Designing a nanobody against a DtxR-type domain

A methionine lies on a strand of the target, offering a hydrophobic foothold in a site that also carries several acidic side chains. The target is an HTH dtxR-type domain-containing protein from an Anaerolineae bacterium, possibly just one domain of it, and the binder is a nanobody.

Target sequence: MLSLTENQLNTLKTIHEIQQEAEIDVVEDTQLAERIGIPTNAIQGTLEALAEGGYVQLEKVDALSGTRYMVSLTEIGQTAL

Starting nanobody: QVQLQESGGGLVQPGGSLRLSCTASESLRNMFLVGWYRQISGKERELVARINLQLGLTDYSDSVKGRFTITRDNTKNTVYLQMNSLKRGDTAVYYCNAVRLSNGKFENIWGQGTQVTVSS

Structure prediction before any mutation:
């Protein structure tokens, strides 16, 4: 129960890949969803679980449509890679 | 403490233009997302335009798309909202909001607002 699921680990790896490729510190959930190939609302639950575990910082922001999350890896999240 | 100061509001006739400024007390490099909101009297504050400062990507509400443009000037730590073809329904207090990450935590910063009045 303390280990990351395959989906959670893949999500962390994808956040890191986007950060490196685009040279940015903060990733939007829409970028993750596009890279993985799923709807934005499908990734939000995984992000919430990762945040509860301390692997990411999340910030819910207003969007022109729907809910959006801004995401950044924590030191714990980086170490899990 | 980061502060945001809006300016550029005022009285304008329908069809006119105004440019709002949002000046940050620190470099925009520490900020990820800047949004312009408006609050029409008696209604909840609504997002009308936003810019992702890391990627330069902008987005607009349907009610302002094609008429409003959000831009930035990093040398002045300022984000602008150019408002063209103004309508009476654009009358509102306009607020600037910025999201930054500081010491591993996200912070939301709001300005105090600037009044825009569109009246003939």

Every verdict on binding here, like every structure, comes from prediction rather than measurement. Numbering is sequential along each chain, with no antibody scheme applied. Each mutant is built on the template, meaning the best nanobody so far.

At the start, CDR3 residue F106 rests against that methionine, target M70, along with V26 and neighbouring strand residues. In CDR2, R50 forms a salt bridge with target E28, while framework residues Y37 and L47 meet the target loop around D62.

Q: What happens with the mutations F32Y, D59N, G104Y and F106M?

A: The mutant is far less likely to bind, by the model. It has no reliable placement on the target, so its contacts cannot be read. Losing the broadly packed F106 ring is one plausible cause.

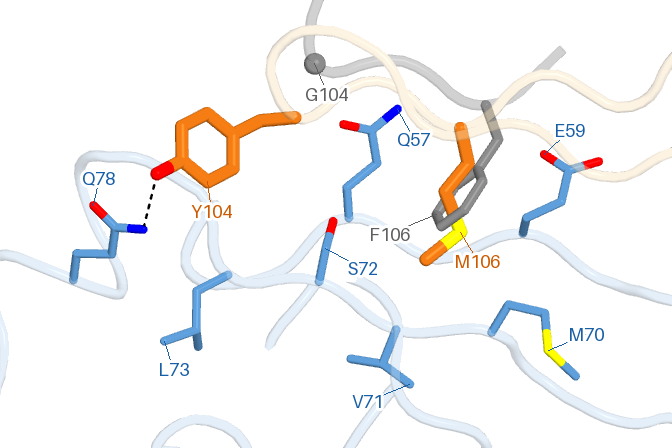
F106M and G104Y near target Q57, E59 and M70, with old side chains gray, new ones orange and target residues blue. Each close-up shows one of several predicted models, with close polar atoms joined by dashes; the description keeps to bonds found in a majority of the models.

Q: What about L101F and N108H, both in CDR3?

A: The modelled interface improves, and this mutant becomes the template. Where leucine reaches only target V26, the larger phenylalanine also covers Q57 and S72. Histidine keeps asparagine's hydrogen bond to target E59. The wider packing seems the likelier source of the gain, though neither mutation is tested alone.

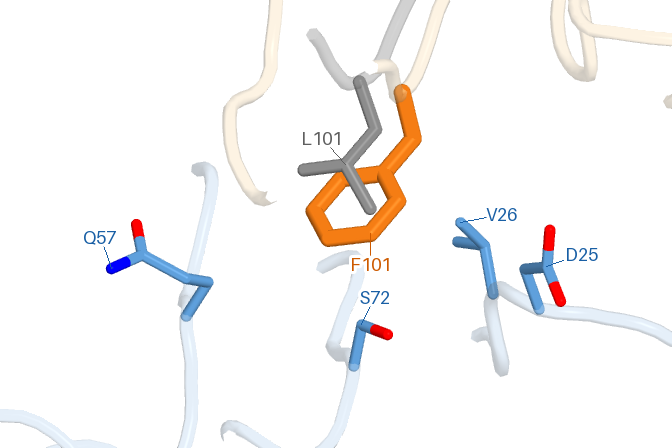
L101F beside target V26, Q57 and S72.

Q: How does the template respond to F32L, G56D, V99L and E107Q?

A: These mutations are predicted to stabilize the complex, and all are carried forward. In CDR3, V99 has no lasting contact, whereas the longer leucine reaches target E59 and M70. In CDR1, L32 keeps target V26 but gives up M70, so L99 may be taking over that patch. Binder positions 56 and 107 stay out of contact.

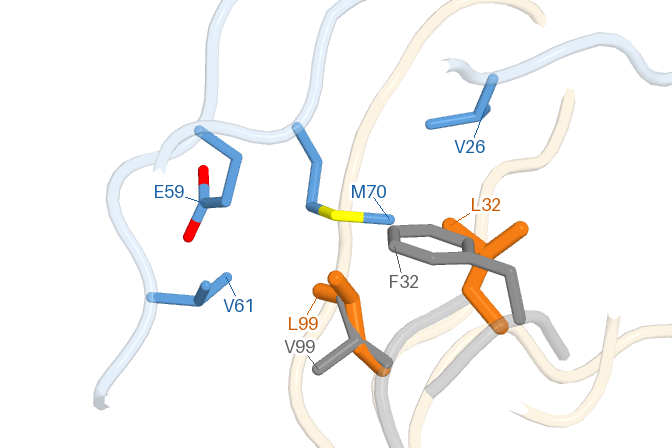
F32L and V99L with target V26, E59, V61 and M70.

Q: Suppose we make D59Y and L99F?

A: The modelled interface deteriorates sharply. F99 adds target V61 to its contacts, but the CDR2 tyrosine only grazes target L64, where aspartate packs. Binder R50 loses its salt bridge and H108 its hydrogen bond, suggesting that the bulky rings push polar partners apart.

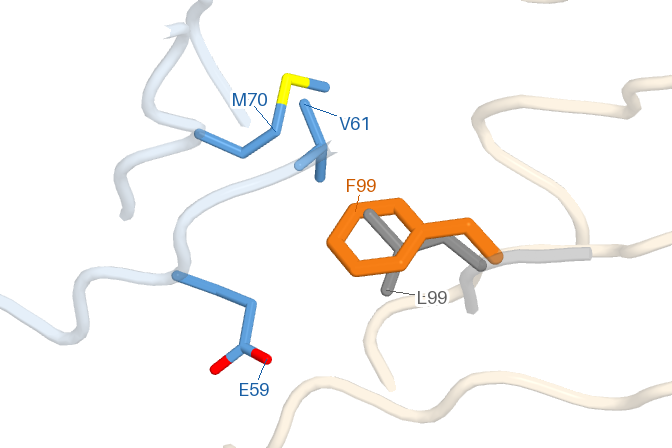
L99F beside target E59, V61 and M70.

Q: Where do M31F, N52D, S102Y and H108N lead?

A: By the model, binding becomes much less likely. D52 in CDR2 places a negative charge beside target E28, and that glutamate's salt bridge with binder R50 disappears, so repulsion is a reasonable suspect. N108 still bonds to target E59, and binder positions 31 and 102 make no regular contact.

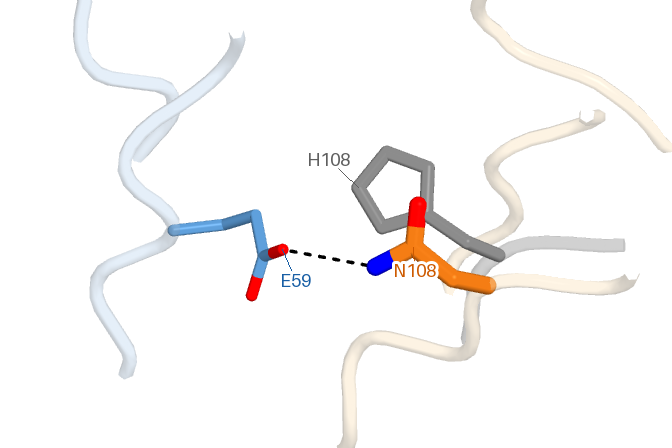
H108N next to target E59.

Q: What do L33I, D59E, F101M and G104P do?

A: They are predicted to destabilize the complex. The new glutamate pairs with target R68, and the proline backbone bonds to target Q57. However, I33 loses target V61, M101 loses target S72, and R50 releases the backbone of target D62. These losses apparently outweigh the gains.

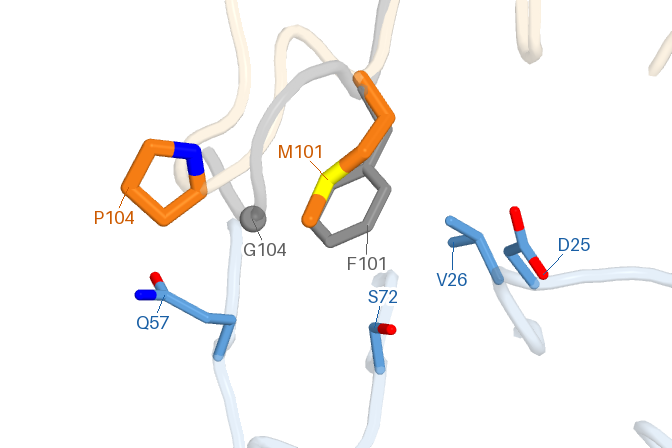
F101M and G104P near target V26, Q57 and S72.

Q: And F106S with H108Y?

A: This pair is predicted to destabilize the complex severely. Serine hydrogen-bonds to target E59 but replaces none of the ring's packing across the strands. Tyrosine drops histidine's bond to that same glutamate and only skims the surface. A polar contact seems poor payment for so much lost coverage.

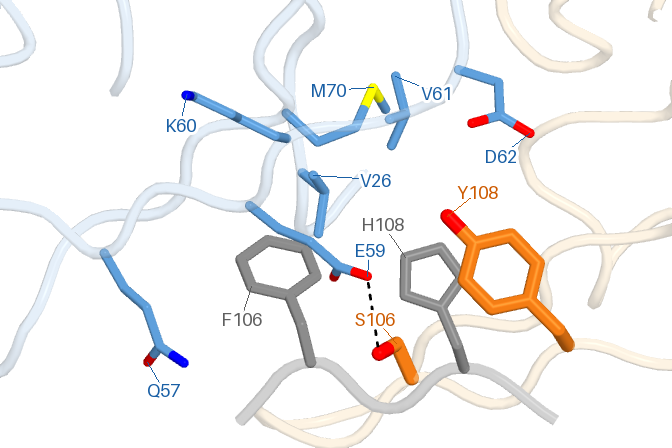
F106S and H108Y with target V26, E59, K60 and M70.

Q: What follows from Q54V and S102H?

A: The modelled interface is essentially unchanged, and the template stays. In CDR2, valine gives up glutamine's bond to the target V26 backbone and most of its contact with I24, while binder position 102 remains uninvolved. That bond may be dispensable, or offset by a new one from binder N52 to target E28.

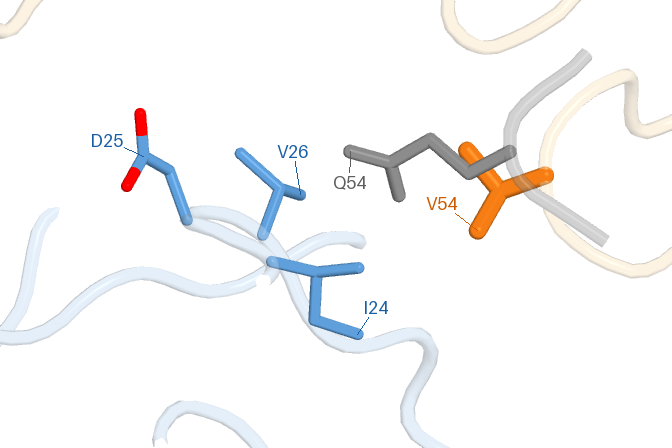
Q54V beside target I24, D25 and V26.

Q: How do F101T and F106L fare?

A: The mutant is much less likely to bind, by the model. T101 loses touch with target V26 and S72, and L106 retains only target E59. Leucine is hydrophobic, but probably cannot span the surface as a flat ring does.

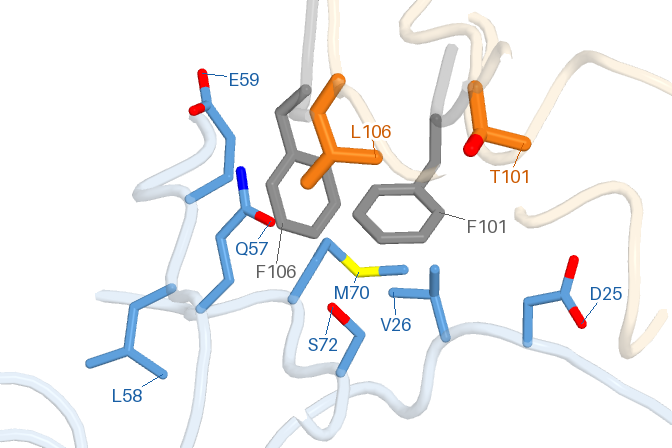
F106L and F101T near target V26, E59, M70 and S72.

Q: What if R50S, L99K, G104S and F106N come together?

A: The modelled interface deteriorates drastically, leaving no trustworthy pose. The mutations remove the arginine that pairs with target E28 and put polar groups where L99 and F106 cover target M70. Any of these could contribute.

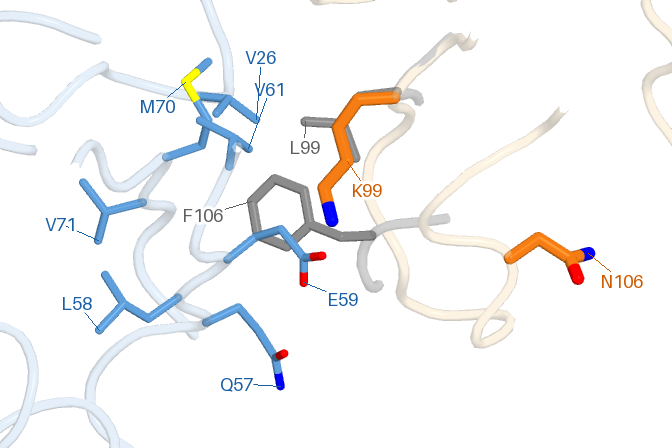
F106N and L99K laid onto the template's pose, near target V26, E59 and M70.

Q: What comes of N52R and D59N in CDR2?

A: Binding is less likely, by the model. Where N52 hardly reaches the target, arginine forms a salt bridge with target E28, bonds to Q31 and the V26 backbone, and lies against M70. Yet binder Q54 and L55 lose their holds on target V26 and Q31, and N59 slips from target L64. The arginine may largely be taking its neighbours' partners.

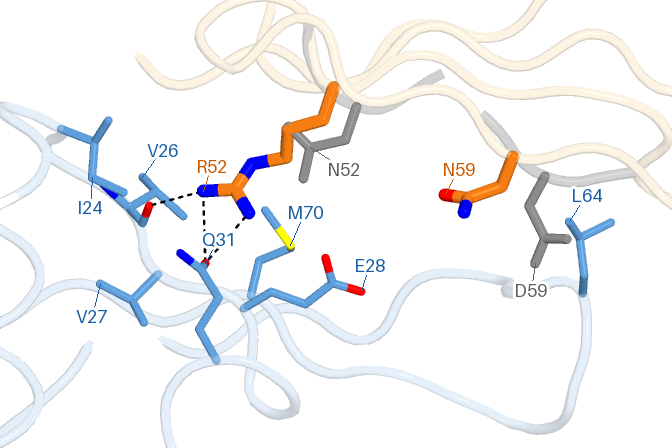
N52R and D59N with target V26, E28, Q31, L64 and M70.

Q: How about N52L, L55M, G104R and F106Y?

A: The set is predicted to destabilize the complex. L52 gains packing against target E28 and M70, and R104 bonds to target Q57 and L73, but M55 nearly leaves target Q31. Y106 gains a bond to target S72 while losing L58 and M70, perhaps because its hydroxyl shifts the ring.

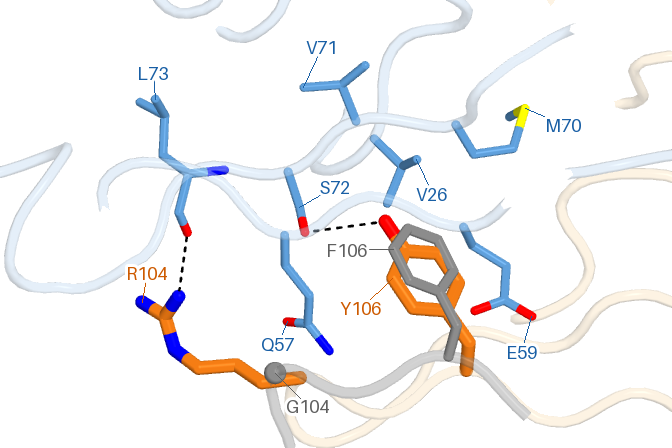
F106Y and G104R near target Q57, M70, S72 and L73.

Q: What is the effect of Q54I, D59S, F106V and H108Y?

A: The model finds this mutant far less likely to bind and cannot place it with confidence. All four original residues touch the target, so blame is hard to assign, although losing F106 fits the earlier pattern.

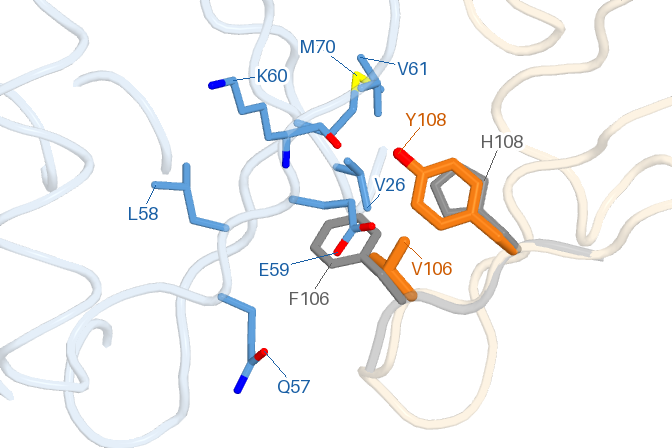
F106V and H108Y laid onto the template's pose, near target V26, E59 and M70.

Q: Suppose the mutations are R50K, D59E, F101L and G104Y?

A: The modelled interface deteriorates. Lysine keeps the bond to the target D62 backbone but loses the E28 salt bridge and sits near the like-charged R68. L101 loses target S72. The new glutamate pairs with target R68 and Y104 reaches target T74 and E75, seemingly too little to compensate.

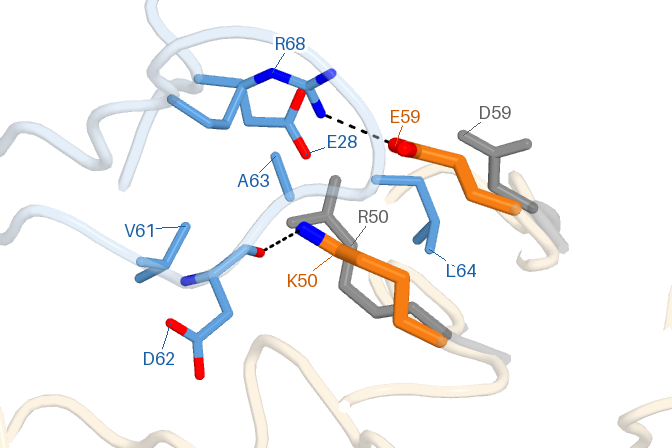
R50K and D59E with target E28, D62, L64 and R68.

Q: What do L57T and N103G bring?

A: The mutant is about as likely to bind as the template, by the model, and is not adopted. Neither binder position holds a target contact before or after, which probably explains the indifference.

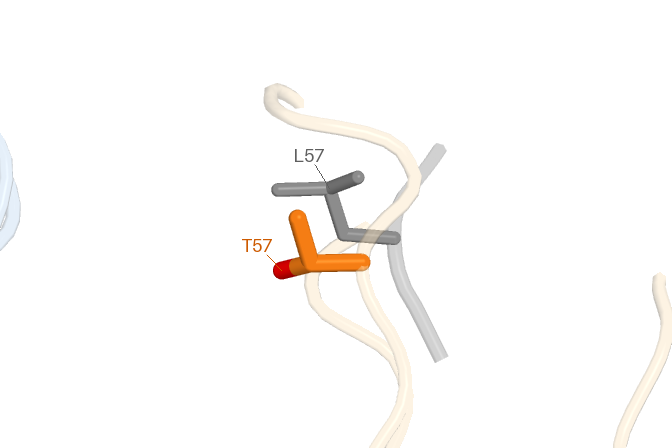
L57T, with no target residue close enough to draw.

Q: And L32G with L55T?

A: These are predicted to destabilize the complex. Threonine preserves the contact with target Q31, but glycine has no side chain to cover target V26, and binder Q54 loses its backbone bond there. Weaker coverage of that valine is a likely cause.

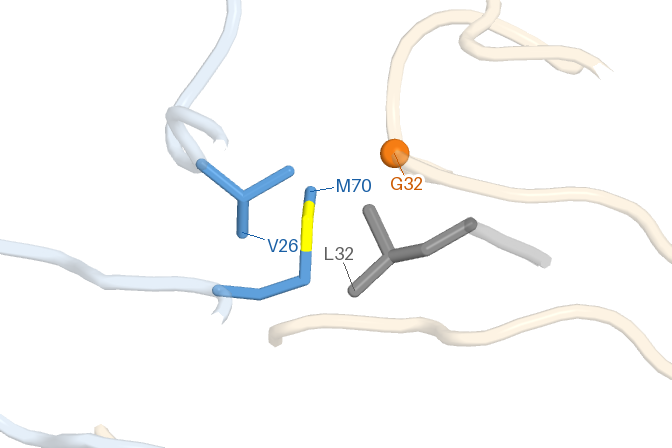
L32G beside target V26 and M70.

Q: What happens when L32G is paired with F106V?

A: The modelled interface deteriorates greatly. G32 leaves target V26, V106 keeps only target E59, and binder L33 and F101 also lose packing. Since the previous mutant shares L32G, the steeper fall points toward F106V.

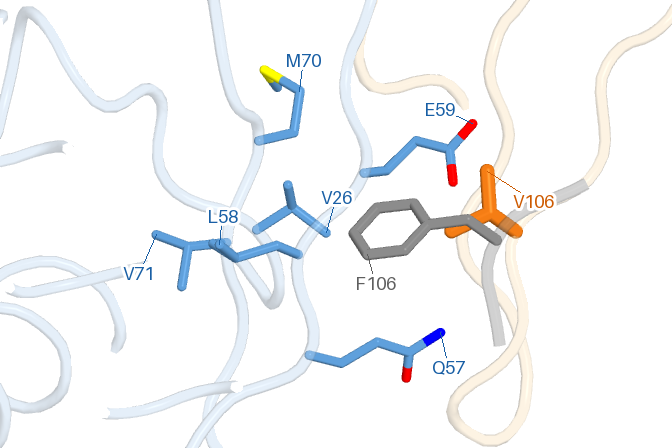
F106V near target V26, Q57, E59 and M70.

The best design is therefore the third mutant, carrying F32L, G56D, V99L, L101F, E107Q and N108H. By the model, it is far more likely to bind than the starting nanobody.

Final sequence: QVQLQESGGGLVQPGGSLRLSCTASESLRNMLLVGWYRQISGKERELVARINLQLDLTDYSDSVKGRFTITRDNTKNTVYLQMNSLKRGDTAVYYCNALRFSNGKFQHIWGQGTQVTVSS

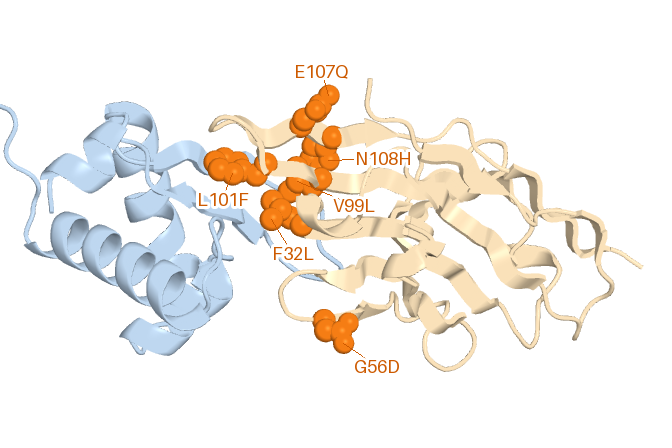
The whole final complex, with the target pale blue, the binder pale orange and side chains that differ from the start as orange spheres.

For this target, the predictions favor hydrophobic cover over V26, M70 and the adjoining strands. On the binder, that means phenylalanines at 101 and 106, supported by leucines at 32, 33 and 99. Every mutant lacking F106 fares worse, the tyrosine version least so, although each also carries other mutations. Around this patch, the favored design pairs binder R50 with target E28, offers target E59 a hydrogen bond from position 108, and sets binder Y37, L47 and D59 against the target loop from D62 to L64.

The predictions argue against small or non-aromatic residues at binder positions 101 and 106, glycine at 32, an acid at 52, replacement of R50, and rings at 59 and 99 together. They give little reward for new polar contacts gained at the expense of existing packing.